# Side-chain chemistry at a minibinder interface with Virg

Target, the lipoprotein Virg (YscW) from Photorhabdus: MTRKGLMLLCLLIVGCVSNVTDNGTSRLIEGDVTMLVPLSKTANVELSLLAVVEGKVLTVGKMRYRLDMLPLTFSMRLGSLQFSHEDLFLRTRLHWDGERAIQAKSQQWIVAGKKVIVQLSPLPCYPECL

Starting minibinder, 81 residues: PSLRERLRRLRERIEEHIENFRFAQEYLRRRLREVEEEEQQQQNPAEVERRRRTILAHMEPATIIFIINVSRDIYEFLAEQ

A model of the two together, with the target as the first chain:
């Protein structure tokens, strides 16, 4: 005995995905991450793109790279025209692999159509931040 | 987790809220300067005033969000025993 069309209702829920299809228009943010001091061990570099929408800061893109040396060449793809390039702020953080403490960071505005150059600033406690 | 580790986490979260607040304020001020430059050109006074009021209306939410985020993190830190 079937239960009140419950399966049909579940199919409708799955089918409620928005019909709004991006035209394939996307933004490619490319650049390099550098630091004036060399890495002594394997690190993770996390890049976060932030936007301001009605006064609220939103994370709209995030990438993490595991590496032994800099510079790092990175690429991020954003899929929506909702966020223009003048609305974007790039936050970059470095921590040692397997550790949580931030060792170096940088933040900057993104300029459309230009390669992004990030220079990480080591924290005063570098390389032994806890 | 030790108290020192819990305090470090709280400090990092509050610092991030401060950074986000500064970023939002800087963005809104840049937009306001752009509107003031358009006003000097006298292109469309009604549209310029509408844009000015919209930008100013977003400054209060940015402050409220900052206060809420900091207050929530402090409350959660104090409630975690």
């Amino acid at each position: 005995m079937t239960r009140k069309g419950l399966m049909l209702l579940c199919l409708l829920i799955v089918g409620c995905v928005s019909n709004v299809t991006d035209n394939g228009t996307s933004r490619l943010i490319e650049g390099d991450v550098t630091m004036l001091v060399p890495l002594s061990k394997t690190a993770n570099v996390e890049l976060s793109l932030l936007a301001v929408v009605e006064g609220k800061v939103l994370t709209v893109g995030k990438m993490r790279y595991r590496l032994d040396m800099l510079p790092l060449t990175f690429s991020m793809r954003l899929g929506s025209l909702q966020f223009s390039h003048e609305d974007l702020f790039l936050r970059t953080r470095l921590h040692w692999d397997g550790e949580r403490a931030i060792q170096a960071k940088s933040q900057q505005w993104i300029v459309a159509g230009k390669k992004v150059i990030v220079q990480l600033s080591p924290l005063p406690c570098y390389p032994e931040c806890l | 987790p030790s108290l020192r580790e819990r305090l470090r986490r709280l400090r990092e979260r509050i610092e991030e809220h401060i950074e986000n607040f500064r970023f939002a304020q800087e963005y809104l001020r840049r937009r306001l300067r752009e509107v003031e430059e358009e006003e000097q050109q006298q292109q469309n006074p009604a549209e310029v005033e509408r844009r000015r009021r919209t930008i100013l209306a977003h400054m209060e939410p940015a402050t409220i969000i900052f206060i809420i985020n900091v207050s929530r993190d402090i409350y959660e830190f104090l409630a975690e025993q």

All structures here were modelled, and each verdict on binding is a prediction drawn from the modelled interface rather than a measurement.

The site lay across several target strands and their adjoining loops. It combined a hydrophobic patch (Leu50, Val52, Val57, Phe89 and Trp109) with a basic cluster (Arg91, Arg93 and Lys105). The binder's first helix ran over both, while its second helix rested against target residues Glu54, Gly55 and Lys56.

## Candidate 1: Tyr27→Met

Predicted affinity decreased with Tyr27→Met, in the first helix. The tyrosine had rested against the target's Val52, Asp87 and Trp109, whereas the methionine variant could not be placed reliably. A flexible thioether was probably a poor replacement for a broad, rigid ring.

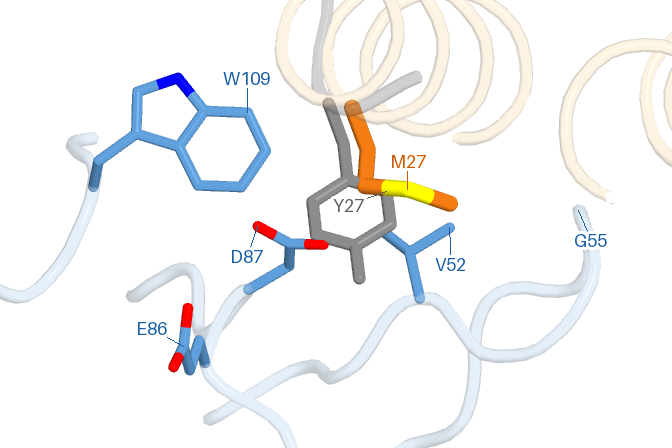
Tyr27→Met, with the old side chain in gray, the new one in orange and target residues Val52, Asp87 and Trp109 among those in blue. Dashes in these pictures mark polar contacts in a single prediction; the text counts only contacts that most of the models share.

## Candidate 2: Arg30→Ala

Arg30→Ala came out behind the starting design in the prediction. One helical turn beyond Tyr27, the arginine had lain against the target's Trp109. With alanine no dependable binding arrangement emerged, perhaps because a methyl group was too short to reach that ring.

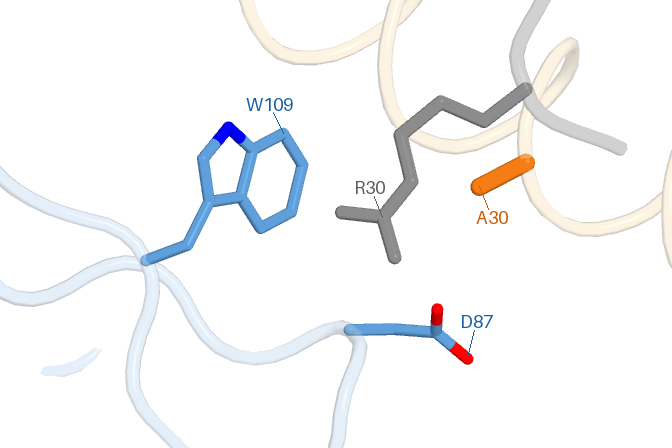
Arg30→Ala beside the target's Asp87 and Trp109.

## Candidate 3: Ala24→Lys

The substitution Ala24→Lys lowered predicted affinity. This first-helix alanine had sat against the target's Val52, and with lysine the binder's placement became uncertain. A long, charged side chain was likely hard to accommodate so near a hydrophobic surface.

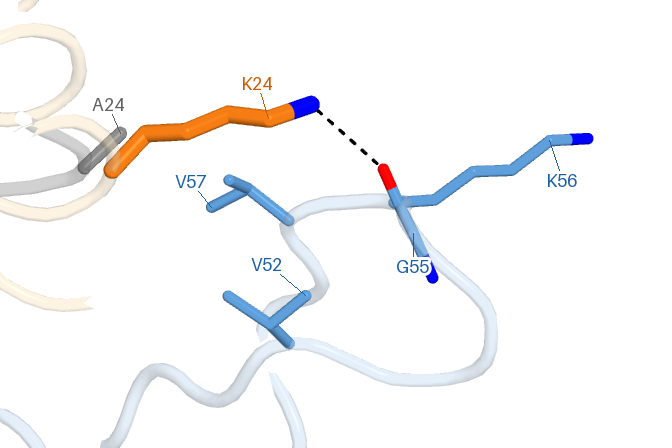
Ala24→Lys with target residues Val52, Gly55, Lys56 and Val57.

## Candidate 4: Ala62→His

In the second helix, Ala62→His fell behind in the prediction. Alanine had fitted against the target's Gly55, where the lack of a side chain allowed a close approach. The variant gave no convincing complex, possibly because an imidazole ring needed more room than was available.

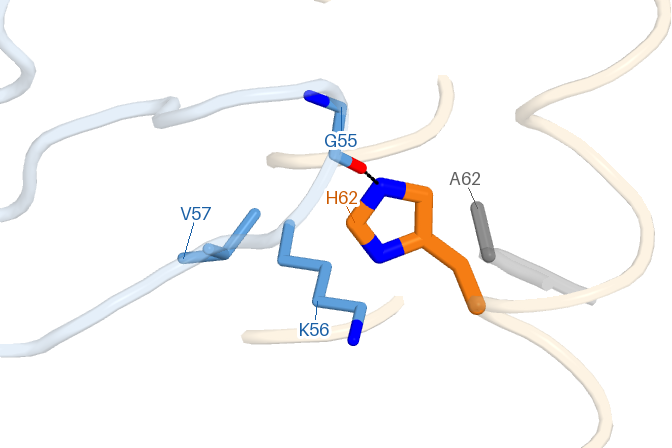
Ala62→His near the target's Gly55, Lys56 and Val57.

## Candidate 5: Ile65→Gly

Ile65→Gly left predicted affinity about the same. The second-helix isoleucine had leaned on the target's Lys56, while glycine made no lasting contact, and binder Ala24 also lost touch with target Val52. These contacts apparently contributed little, but without a gain the starting design was retained.

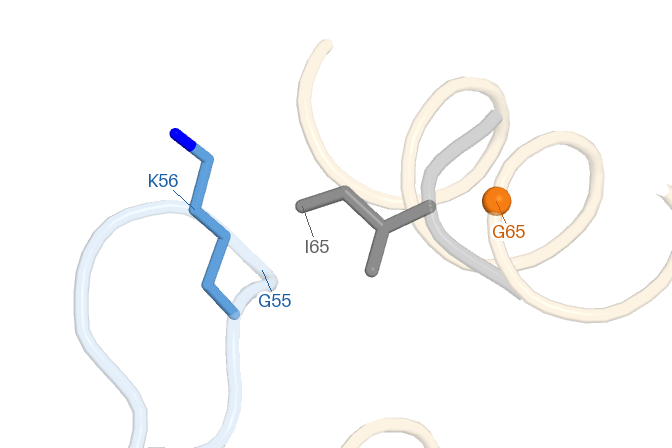
Ile65→Gly next to target residues Gly55 and Lys56.

## Candidate 6: Glu19→Gln

With Glu19→Gln, predicted affinity decreased. The first-helix glutamate had formed salt bridges with the target's Arg91, Arg93 and Lys105 and had touched its Gln107. The variant found no reliable placement. Since glutamine is similar in size but neutral, the negative charge was probably what mattered.

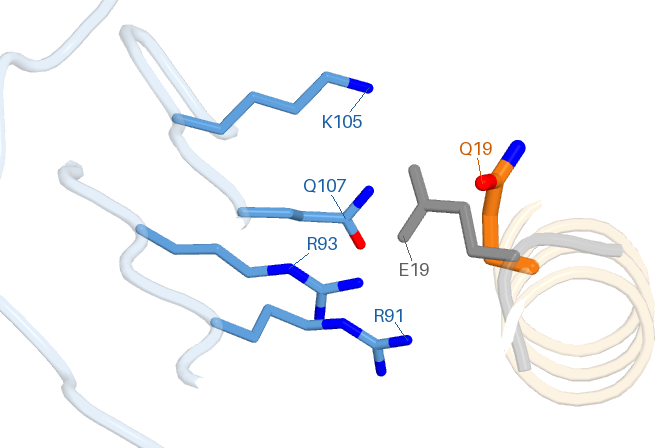
Glu19→Gln among the target's Arg91, Arg93, Lys105 and Gln107.

## Candidate 7: Phe23→Leu

Phe23→Leu increased predicted affinity, and this candidate became the best design so far. From the first helix, phenylalanine had contacted the target's Leu50, Ala51, Val52, Val57, Phe89 and Trp109. Leucine kept Leu50, Val57 and Phe89 and added Gln107. Elsewhere, binder Arg8 parted from target Leu130, and binder Ala24 from target Val52.

The contacts alone did not explain the gain. The smaller, branched side chain may simply have seated more comfortably in the hydrophobic patch.

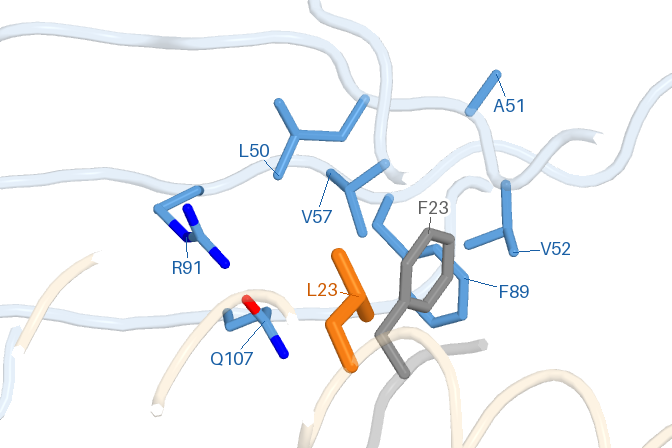
Phe23→Leu with target residues including Leu50, Val52, Val57, Phe89 and Gln107.

## Candidate 8: Asn20→Lys

Added to the Leu23 design, Asn20→Lys came out far behind in the prediction. The first-helix asparagine had touched the target's Val57 and hydrogen-bonded to its Arg91. No trustworthy complex was found with lysine, which cannot accept that hydrogen bond and would presumably be repelled by the arginine.

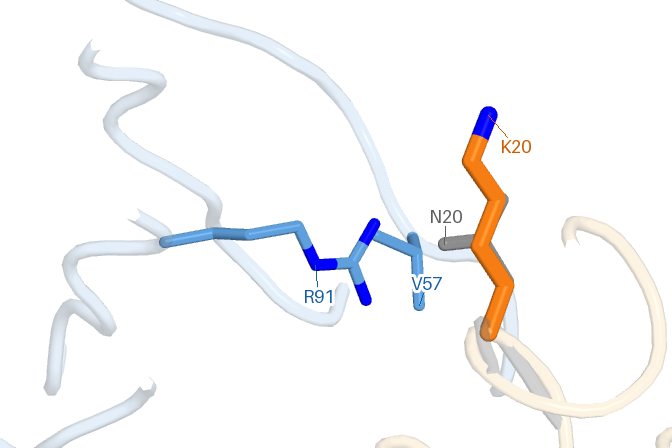
Asn20→Lys laid onto the earlier design's pose, with the target's Val57 and Arg91.

## Candidate 9: Pro61→Asn

Predicted affinity increased greatly with Pro61→Asn, which was carried forward alongside Leu23. The second-helix proline had only grazed the target's Glu54, whereas asparagine hydrogen-bonded to that loop residue's backbone. The new bond was a plausible source of the gain, although removing a proline from a helix may also have helped.

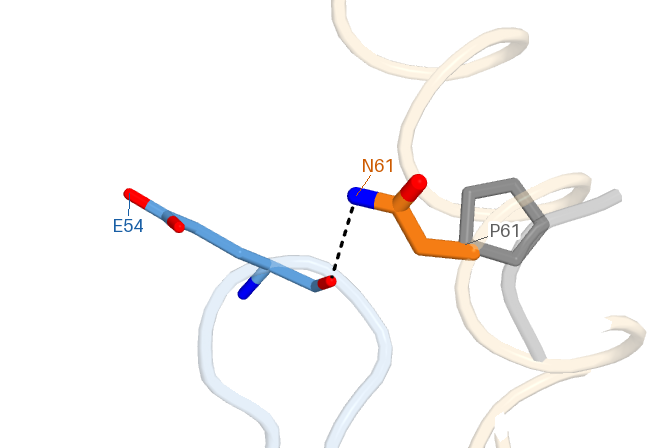
Pro61→Asn beside the target's Glu54.

## Candidate 10: Arg30→Lys

Arg30→Lys came out roughly level in the prediction and was not kept. In the best design so far, the arginine only brushed the target's Trp109, and lysine settled against it. Both residues have a long aliphatic stem and a positive tip, which may have made them interchangeable where alanine had fallen short.

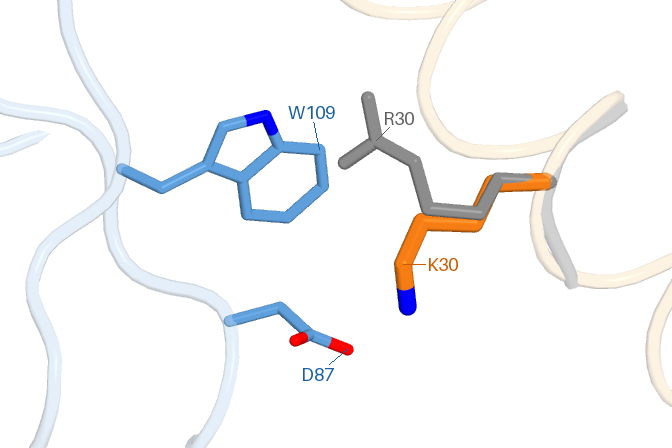
Arg30→Lys with target residues Asp87 and Trp109.

## Candidate 11: Glu19→Lys

Glu19→Lys caused a large decrease in predicted affinity. It removed the carboxylate that had paired with the target's Arg91, Arg93 and Lys105, and the binder could no longer be positioned with confidence. Reversing the charge probably added repulsion to the loss of attraction inferred for glutamine.

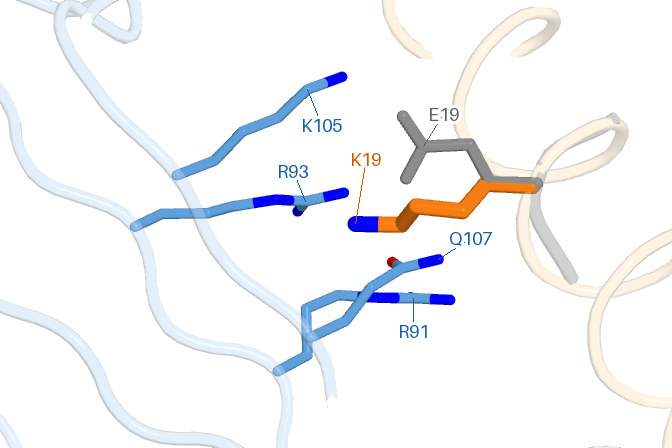
Glu19→Lys laid onto the earlier design's pose, with the target's Arg91, Arg93, Lys105 and Gln107.

## Candidate 12: Arg9→Trp

Arg9→Trp, early in the first helix, fell far behind in the prediction. The arginine had been close to the target's Arg100, so replacing it might have eased repulsion, yet the variant had no well-defined placement. The contacts did not explain this result.

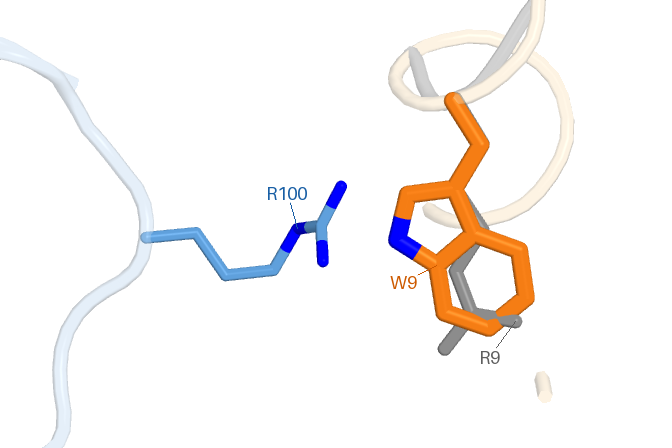
Arg9→Trp laid onto the earlier design's pose, near the target's Arg100.

## Candidate 13: Ile65→Trp

Predicted affinity was essentially unchanged by Ile65→Trp, so isoleucine stayed. Tryptophan lay against the target's Lys56 as isoleucine had, and binder Tyr27 gained a hydrogen bond to target Asp87. With both glycine and tryptophan tolerated, size seemed to matter little at position 65.

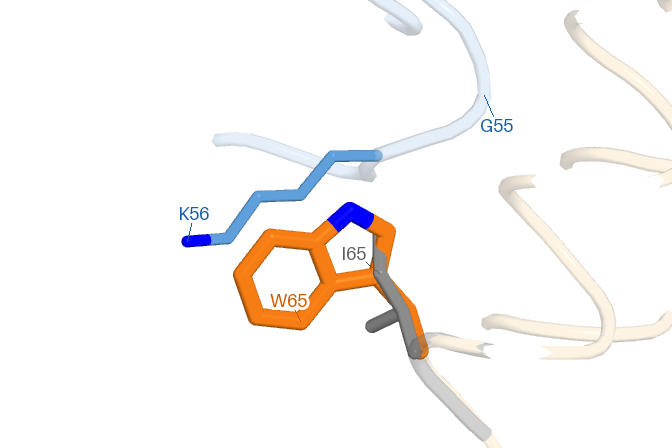
Ile65→Trp next to the target's Gly55 and Lys56.

## Candidate 14: Arg8→His

Arg8→His made no appreciable difference to predicted affinity and was set aside. The first-helix arginine had no persistent partner in the best design so far, while histidine hydrogen-bonded to the backbone of target Leu130. Binder Leu23 also traded target Trp109 for Gln107, and binder Tyr27 reached target Phe89. An added hydrogen bond thus did not guarantee a gain, perhaps because it only replaced bonds to water.

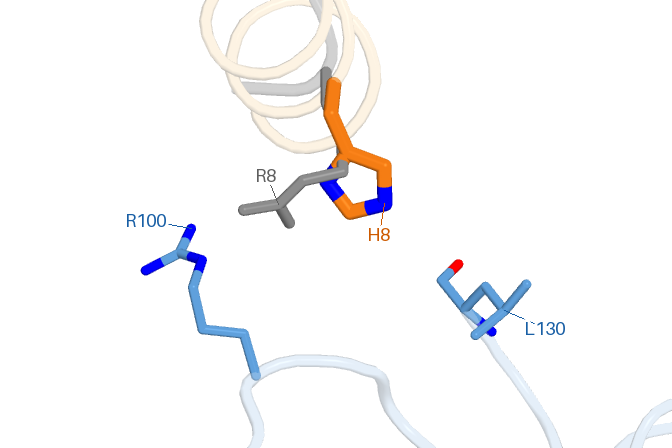
Arg8→His with target residues Arg100 and Leu130.

## Candidate 15: Ala24→Lys

Tried again, now with Leu23 and Asn61 present, Ala24→Lys sharply decreased predicted affinity. Alanine had made only glancing contact with the target's Val52, Gly55 and Val57, but lysine again left the complex uncertain. The likely lesson was that a residue can contribute little contact and still need to be small.

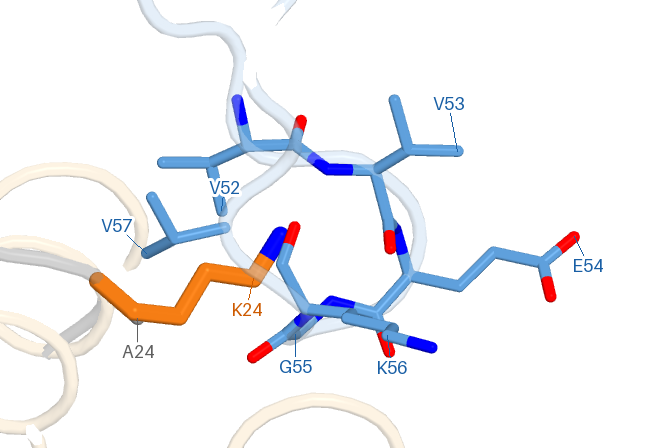
Ala24→Lys laid onto the earlier design's pose, with target residues Val52 through Val57.

## Candidate 16: Glu16→Ser

The Glu16→Ser candidate came out far behind in the prediction. The first-helix glutamate had formed salt bridges with the target's Arg91 and Arg93. With serine, the binder adopted a different pose in which this residue merely skimmed target Ser121, suggesting that the salt bridges had helped hold the helix in place.

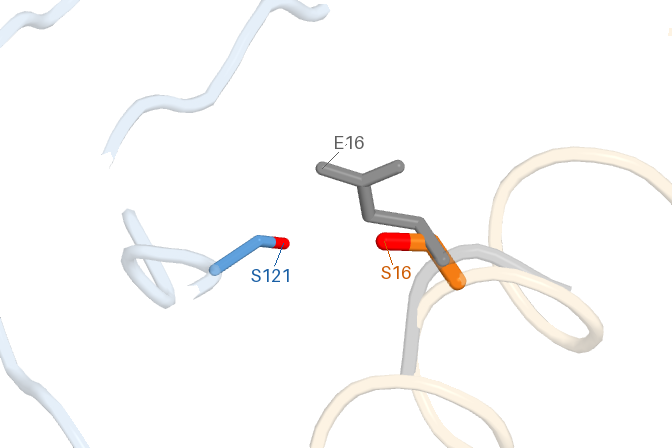
Glu16→Ser near the target's Ser121, with the old binder laid onto the new pose.

## Candidate 17: Asn20→Ser

Predicted affinity dropped steeply with Asn20→Ser. The binder shifted to another arrangement, with serine against the target's Ser121 instead of its Val57 and Arg91. Although polar, serine was probably too short to touch the valine and hydrogen-bond to the arginine as asparagine had.

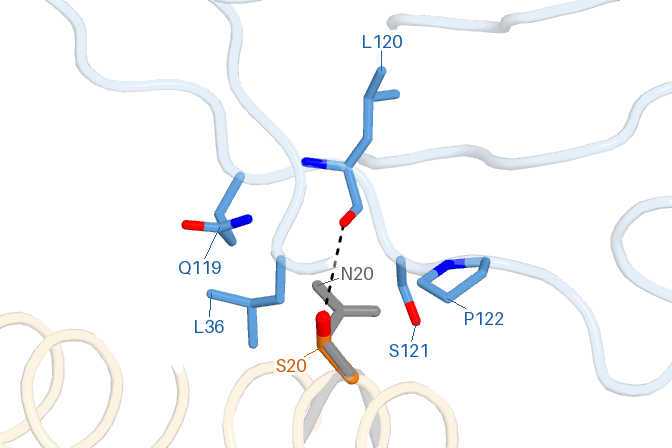
Asn20→Ser with target residues Leu36 and Gln119 through Pro122, the old binder laid onto the new pose.

## Candidate 18: Arg30→Trp

Arg30→Trp came out ahead in the prediction and joined Leu23 and Asn61 in the best design so far. Tryptophan packed against the target's Trp109, which arginine had only brushed. Hydrogen bonds also appeared from binder Arg11 to the backbone of target Leu130 and from binder Tyr27 to target Asp87, while binder Leu23 exchanged target Trp109 for Gln107.

Lysine had reached Trp109 without benefit, so the broad aromatic surface may have made the difference, possibly aided by the adjustments elsewhere.

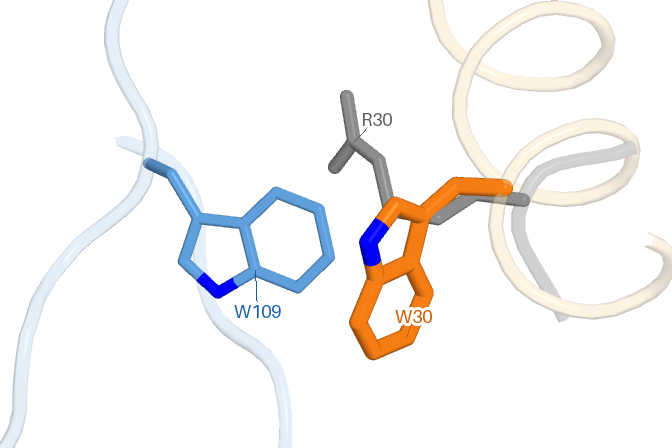
Arg30→Trp beside the target's Trp109.

## Candidate 19: Asn20→Asp

With Asn20→Asp, predicted affinity held about steady, and asparagine was retained. Aspartate preserved the contact with the target's Val57 and turned the hydrogen bond with its Arg91 into a salt bridge. Taken with the lysine and serine results, this suggested that the position needed a particular length and an oxygen to offer Arg91, with negative charge optional.

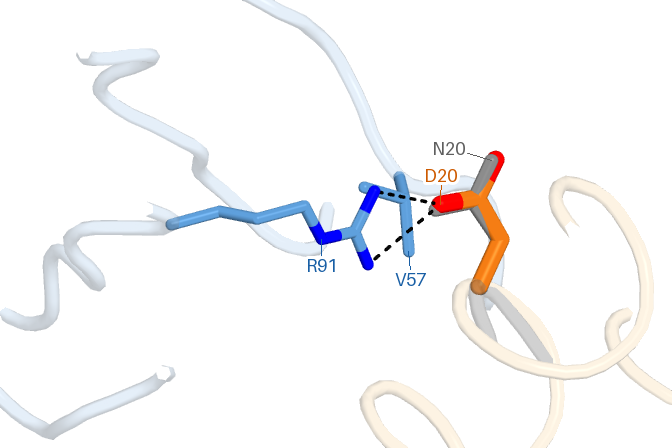
Asn20→Asp with the target's Val57 and Arg91.

## The final design: Phe23→Leu, Arg30→Trp and Pro61→Asn

The best design overall combined these three substitutions. It came out far ahead of the start in the prediction, with a confidently modelled interface.

Final sequence: PSLRERLRRLRERIEEHIENFRLAQEYLRWRLREVEEEEQQQQNPAEVERRRRTILAHMENATIIFIINVSRDIYEFLAEQ

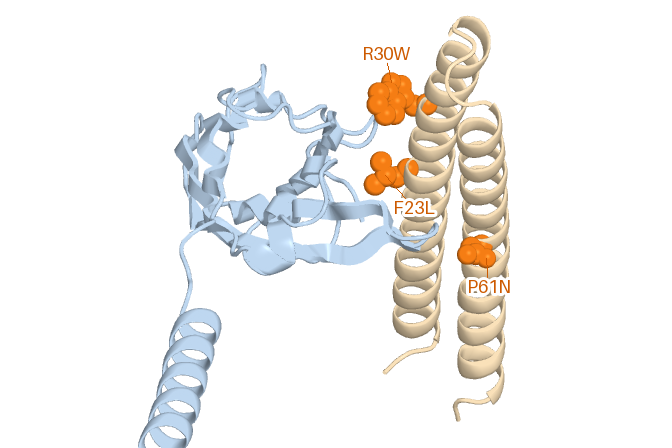
The whole final complex, with the target in pale blue, the binder in pale orange and the side chains that differ from the start as orange spheres.

## What this target wants from a binder

The predictions favored a first helix matched to both parts of the site. Facing the target's basic cluster, they favored acidic residues at binder positions 16 and 19, with asparagine or aspartate at 20. Over the hydrophobic patch, they preferred leucine to phenylalanine at binder position 23, tyrosine to methionine at 27, and tryptophan at 30 against target Trp109.

On the second helix, they favored asparagine at 61, within hydrogen-bonding reach of the backbone of target Glu54. Alanine was preferred at binder positions 24 and 62, where space appeared tight. Position 65 tolerated very different sizes, and position 8 accepted histidine.

The changes predicted to weaken binding were lysine at binder positions 19, 20 or 24, loss of the acid at 16 or 19, shortening to serine at 20 or alanine at 30, and the bulk of histidine at 62. Tryptophan at 9 was also strongly disfavored, for reasons the contacts left open.